Student: How does a nanobody hold a surface where charged side chains surround a small nonpolar patch of proline and leucine? That is the problem posed by this bacterial VOC family protein.

The target is: MAQFRFCYFTPLYDETVAFYRDGMGFPLIESWDRHADDRGSLFQAASGIIEVIVRPQGPSSHLWDDRPPQGACMVIEVADVDDTHRRCVARKLPVTQPLTNQSWGHRSFCVREPNGLTLYLFSELSRPLA

The starting nanobody is: QVKLQQSGGGLVQPGGSLRLSCAASESISRFFTVGWYRQAPGNQRELVATIFSSGVTNYADSVKGRFTISRDNAKNTVYLQMNNLEPGDTAVYYCNLFRFKGPDEADDYWGQGTQVTVSS

In silico complex, binder last:
């Protein structure tokens, strides 16, 4: 089964890994650590994959942008958004938009990850929770 | 075991300013987040401002532009500068240091709390 993968480089590798693995509780699929400039991790996020990689160092580092994304967020459906929210609060993840029933049929909240990317977590209001 | 000592706080009029301090007994630079929470009577404790270990800051919408979180890693101290205070800011303010120790284990240290009262 083909899977979407969102990949980004970060100067904050250890913090970003801790956010997904320990904060969100996303399963670690694969990781590598060949040396300081060659580290990465893959996390399962619903039906897709989030890949986090150390930004390459040296003369080519200007070719890879590690500035926070703008105008975008990762939209992630979860089975139980109330439980997900409870976990995020307990793990001190920054909830930037409170858990709310939205007019477009989602129960959702937003959390900010260490590089400034927003995660939008939701469950459908019109469907049974799993 | 990390010990946290808060200082600052008190009674202030609307529009006034206060600066809260929280000194830790060990280095704060390696905590996943350090920050400030507050609790008003009858409410749950809520986030005010946090700093990731990277230095990236986050604020509750209600305090953006009025409050500034900062830290001094050499002094193991986190600060909250509170400007243009409103009666709705009245609460006990707690500093927090949080770090993961594993999938189901974390260090979660809280200061003793500091009352901030904004009289109207």

Tutor: It has to cover the patch while accommodating the charges. All structures and outcomes here are computed, not measured. Numbering runs sequentially along each chain, without an antibody scheme.

At the start, the binder's F32 in CDR1 lies against target A18, F19 and L93, and its F52 in CDR2 covers target P94, E113 and P114. In CDR3, F98 and F100 rest on the region around target R91, while binder D104 and D108 form salt bridges with target R91 and K92 respectively. Each round mutates the parent, the best binder so far, and is compared with it.

Student: Does G to N at position 102 improve recognition of the target?

Tutor: No, predicted recognition is about the same, so the parent stays. This CDR3 glycine only grazes target D22, and asparagine finds no steady partner.

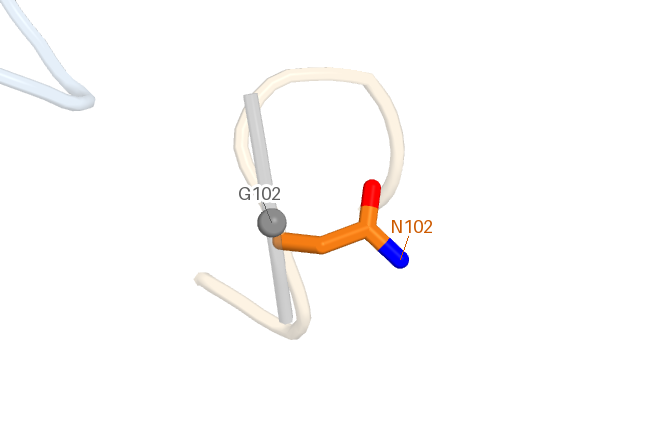
G to N at position 102, with the old side chain gray and the new orange; target residues, blue in other close-ups, are too distant to appear. In every panel, a dashed line is a polar contact in that particular model; some don't hold up in repeat predictions, and the text doesn't count them.

Student: Do V to I at position 56 and P to S at position 103 weaken or strengthen the grip?

Tutor: They strengthen the predicted grip, and both are carried forward. In CDR2, V56 merely brushes target P114, whereas the longer isoleucine packs against target N115. In CDR3, S103 loses proline's backbone hydrogen bond to target R91, but binder D104 gains one. Either mutation could be responsible.

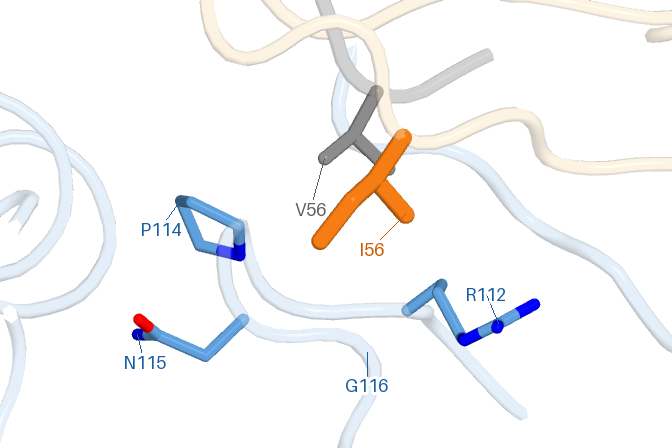
V to I at position 56, beside target R112, P114 and N115.

Student: Does the variant with I to K at position 56 and N to Q at position 58 enhance binding?

Tutor: No, predicted binding falls sharply, with no reliable pose. In the parent's CDR2, I56 meets target N115, and N58 meets target P94 and R112. A lysine near that arginine may be repelled.

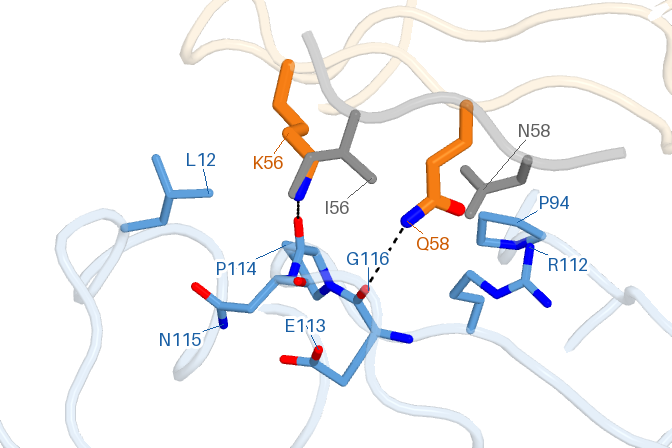
I to K at position 56 and N to Q at position 58, near target P94, R112 and N115.

Student: Do F to Q at position 52 and D to P at position 108 improve recognition?

Tutor: No, predicted recognition is far worse, and the binder's placement is uncertain. The mutations remove both the ring covering target P94 and P114 and the charge paired with target K92.

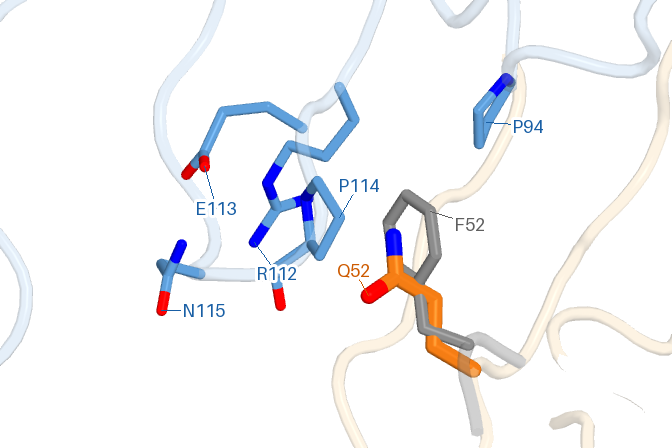
F to Q at position 52, overlaid on the parent's pose near target P94 and P114.

Student: What happens to the grip with T to L at position 33, F to Y at position 52 and S to I at position 54?

Tutor: It is predicted to weaken greatly, with no dependable pose. The parent's T33 in CDR1 skims target K92, its F52 covers target P94, and its S54 in CDR2 touches target L12. All three grow, so crowding is plausible.

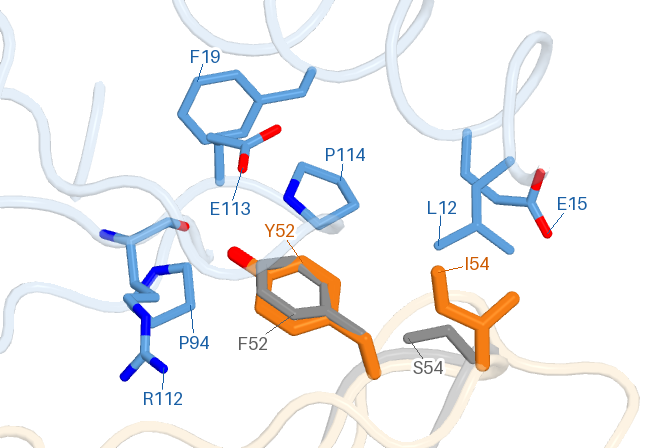
F to Y at position 52 and S to I at position 54, overlaid on the parent's pose near target L12 and P94.

Student: Do F to M at position 52 and F to I at position 98 enhance binding?

Tutor: No, they reduce predicted binding. Binder M52 keeps target P94 and P114 but loses R112 and E113, while binder I98 still meets target R91 and K92. Hydrogen bonds to target E15 and Q97 also disappear. Flat rings may fit better, though neither mutation is isolated.

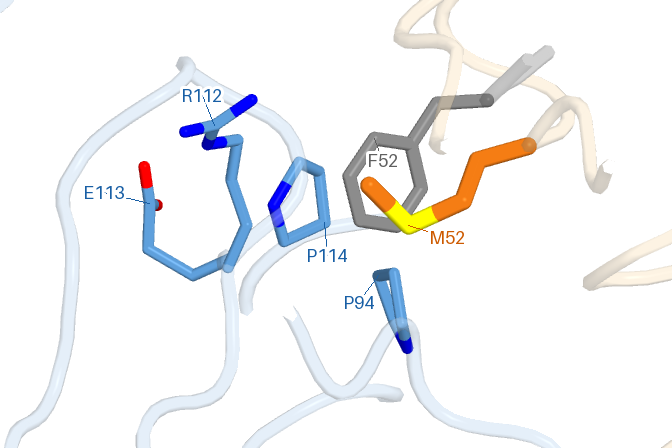
F to M at position 52, with target P94, R112, E113 and P114.

Student: Is recognition improved by F to E at position 52, S to T at position 54 and N to L at position 58?

Tutor: No, it is far worse in the prediction. Binder E52 retains only target P94, binder T54 still touches target L12, and binder L58 lies on target P94 and V95. Placing a carboxylate against nonpolar proline may be costly.

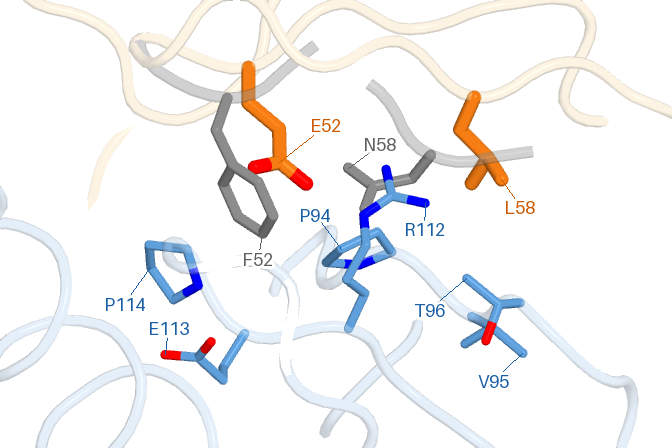
F to E at position 52 and N to L at position 58, near target P94, V95 and R112.

Student: Do F to Y at position 52, F to G at position 100 and E to R at position 105 loosen or tighten the grip?

Tutor: They loosen the modelled grip severely, leaving no credible pose. Glycine removes a ring that covers target A18, D22, G23 and R91. Arginine puts positive charge near that same R91, and tyrosine adds a hydroxyl near target P94. Any of these could contribute.

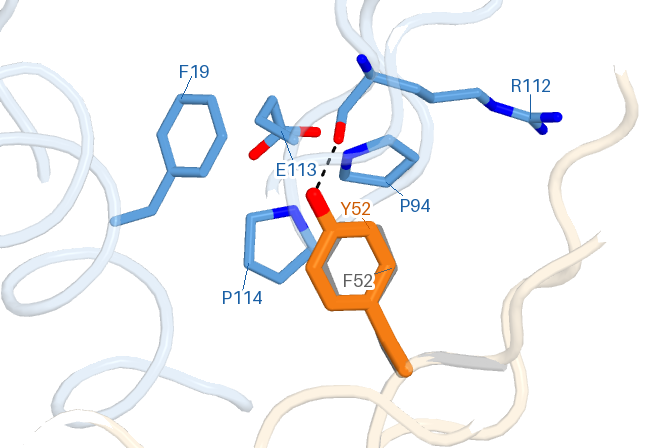
F to Y at position 52, near target F19, P94 and P114.

Student: Is binding enhanced by N to D at position 58, F to G at position 98 and F to Y at position 100?

Tutor: No, computed binding drops steeply, and the new contacts are uncertain. Losing the binder's F98 ring from target R91 and K92 is a possible cause, but the other two mutations also alter contacting residues.

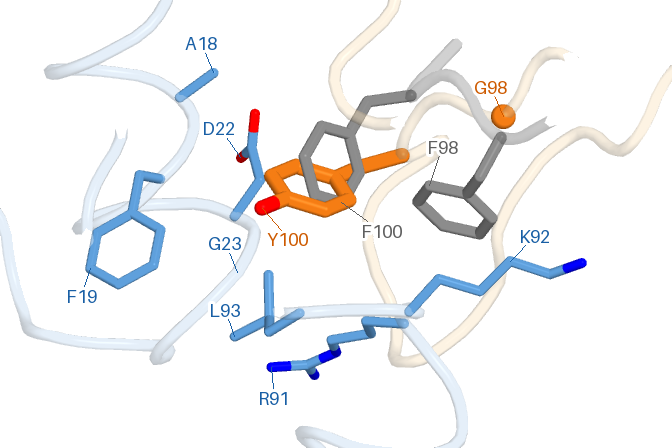
F to G at position 98 and F to Y at position 100, near target D22, R91 and K92.

Student: Do F to A at position 52 and F to Y at positions 98 and 100 improve recognition?

Tutor: No, predicted recognition worsens greatly, without a settled pose. Alanine offers little cover for target P94, and the two new hydroxyls may fit poorly around target R91.

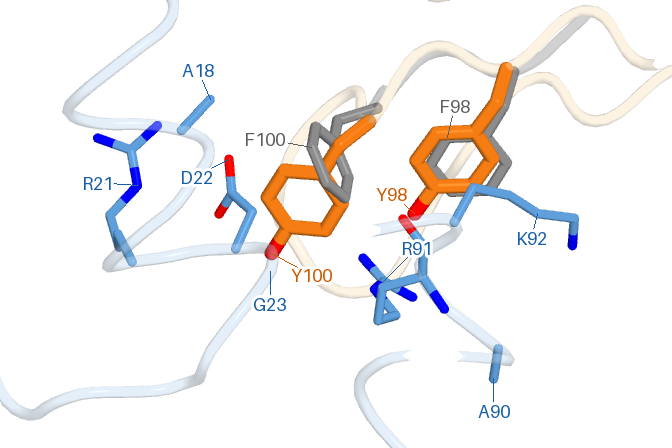
F to Y at positions 98 and 100, overlaid on the parent's pose near target D22, R91 and K92.

Student: Does F to H at position 52 weaken or strengthen the grip?

Tutor: It strengthens the predicted grip, giving a new parent. Of phenylalanine's four partners, histidine keeps only target P94. Binder T33 now packs against target K92 and hydrogen-bonds to its backbone, and binder S54 moves from target L12 to P114. Hydrogen bonds to target E15 and Q97 are lost. A smaller ring may let the loops settle differently while still covering the proline.

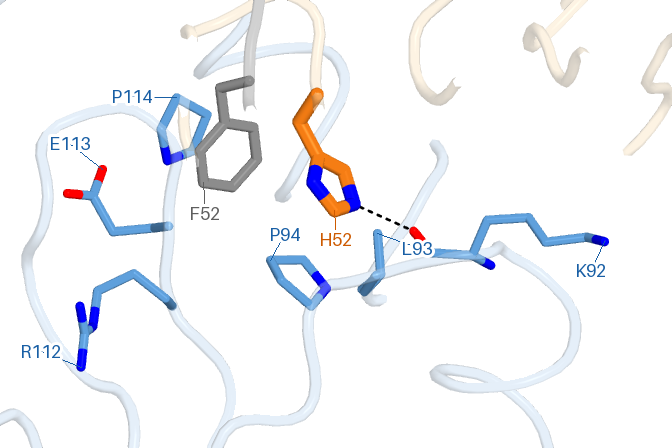
F to H at position 52, with target K92, P94 and P114.

Student: Do S to T at position 53 and D to L at position 108 enhance binding?

Tutor: No, they greatly reduce predicted binding, and no trustworthy pose emerges. S53 in CDR2 hardly reaches target E15, so losing the salt bridge from binder D108 to target K92 seems the likelier cause.

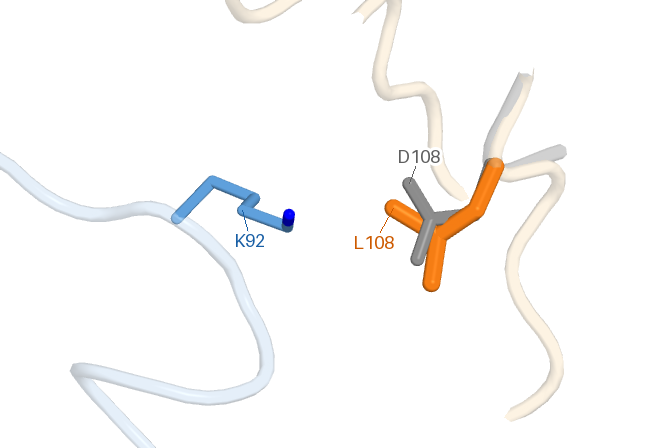
D to L at position 108, overlaid on the parent's pose beside target K92.

Student: Does recognition improve with F to L at position 32, S to K at position 53 and I to V at position 56?

Tutor: No, modelled recognition is far worse, with the pose unresolved. The parent's F32 contacts target F19 and L93, and its I56 contacts target R112 and P114. Shrinking both may loosen the packing, while the effect of lysine near target E15 cannot be separated out.

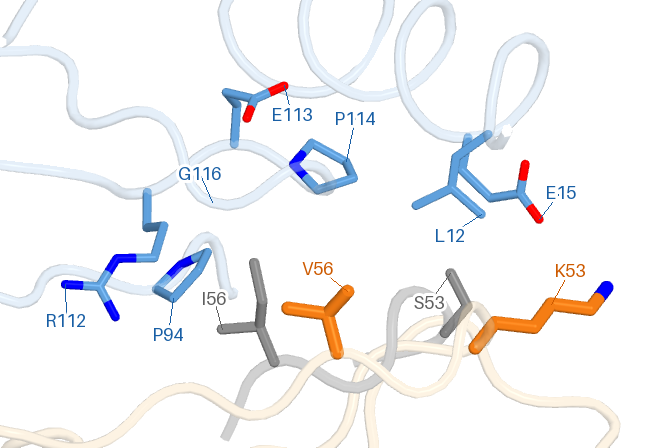
S to K at position 53 and I to V at position 56, near target E15, R112 and P114.

Student: How does the grip respond to T to A at position 33, N to L at position 58 and G to N at position 102?

Tutor: It is predicted to strengthen, and all three join the parent. Binder A33 and L58 give up hydrogen bonds to the backbone of target K92 and V95 respectively, though leucine keeps a nonpolar contact with target P94. CDR3 gains backbone hydrogen bonds from N102 and E105 to target R91, and from its S103 to target D22 and R87. Binder D104 loses its salt bridge to target R87 and its backbone bond to target R91.

The new network may outweigh the losses. Since N102 alone makes little difference in the starting design, context or the other mutations probably matter.

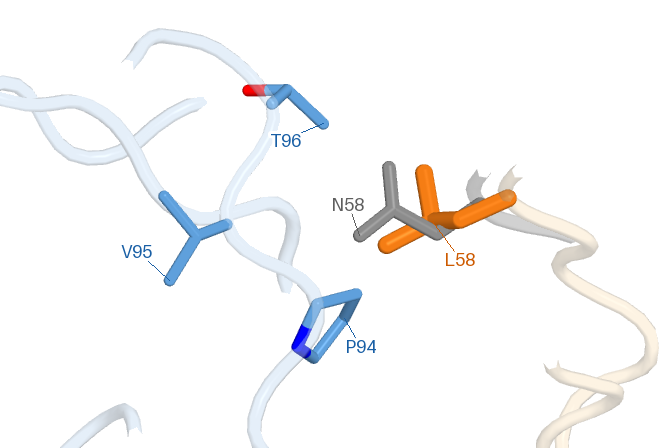
N to L at position 58, beside target P94, V95 and T96.

Student: Does A to K at position 106 enhance binding?

Tutor: No, it reduces predicted binding. This CDR3 alanine grazes target R91, while lysine makes no lasting contact. Binder N102 and S103 lose their backbone bonds to target R91 and R87, and binder F100 leaves target A18. Repulsion from the arginines may shift the loop.

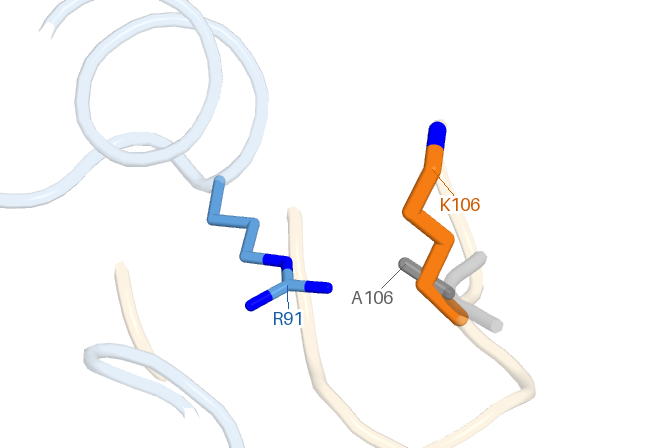
A to K at position 106, beside target R91.

Student: Do F to Y at position 32, F to V at position 98 and S to G at position 103 improve recognition?

Tutor: No, predicted recognition is much poorer, with no convincing pose. Tyrosine adds polarity near target L93, valine offers less surface to target R91 and K92, and glycine may slacken the backbone bonded to target D22 and R87.

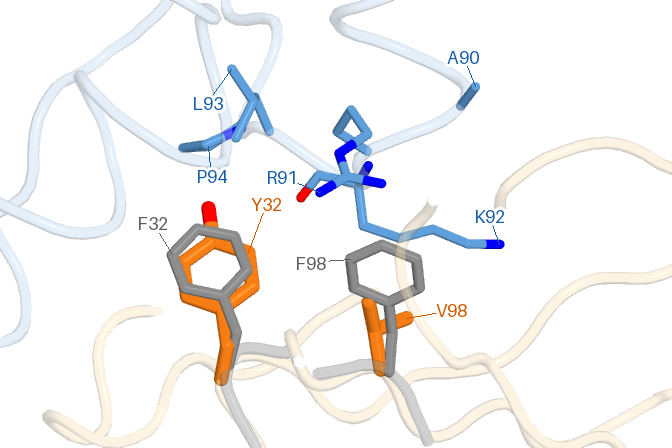
F to Y at position 32 and F to V at position 98, overlaid on the parent's pose near target R91, K92 and L93.

Student: Do H to Y at position 52, F to G at position 98 and A to T at position 106 weaken or strengthen the grip?

Tutor: They weaken the predicted grip drastically, and the binder cannot be placed reliably. The parent's H52 covers target P94 and hydrogen-bonds to the backbone of target K92, a geometry tyrosine may not match. Glycine also strips a ring from target R91 and K92, while binder A106 has little contact to lose.

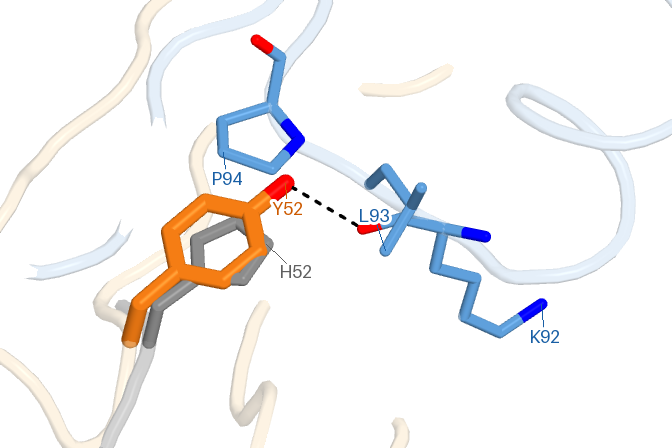
H to Y at position 52, beside target K92, L93 and P94.

Student: Does the variant with S to K at position 53, I to Y at position 56 and L to V at position 58 enhance binding?

Tutor: No, predicted binding is essentially unaltered, so the parent stays. Binder K53 packs against target E15, to which binder S54 gains a backbone hydrogen bond. Tyrosine adds target T96 to isoleucine's partners, P94 and R112, and valine keeps target P94. The extra contacts bring no evident gain.

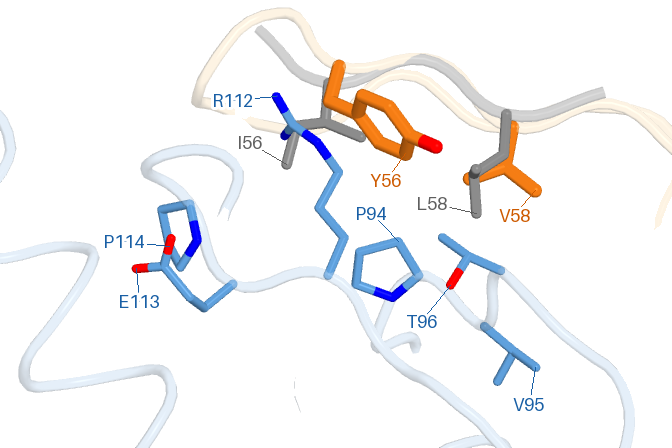
I to Y at position 56 and L to V at position 58, near target P94, T96 and R112.

Student: Which design is best overall?

Tutor: The current parent, predicted to bind far better than the start. It carries A33, H52, I56, L58, N102 and S103.

Its sequence is: QVKLQQSGGGLVQPGGSLRLSCAASESISRFFAVGWYRQAPGNQRELVATIHSSGITLYADSVKGRFTISRDNAKNTVYLQMNNLEPGDTAVYYCNLFRFKNSDEADDYWGQGTQVTVSS

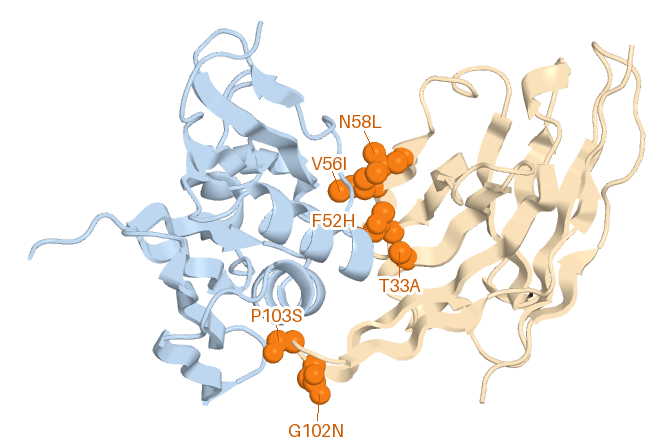
The final complex, with the target pale blue, the binder pale orange and side chains that differ from the start as orange spheres.

Student: What does this target want from a binder?

Tutor: The predictions favor covering target P94 with a compact histidine at binder position 52, which also bonds to the backbone of target K92, and with hydrophobic side chains at 56 and 58, where some variation is tolerated. They favor keeping phenylalanine at binder positions 32, 98 and 100, against target L93, R91 and K92, and the helix around target D22, although these rings are only ever changed alongside other residues. In CDR3, they favor backbone hydrogen bonds from positions 102, 103 and 105 to target D22, R87 and R91.

They disfavor lysine at binder position 106. With less certainty, because the mutations come in groups, they also disfavor tyrosine or glutamate at 52, lysine at 56, a smaller side chain at 98, and losing aspartate at 108.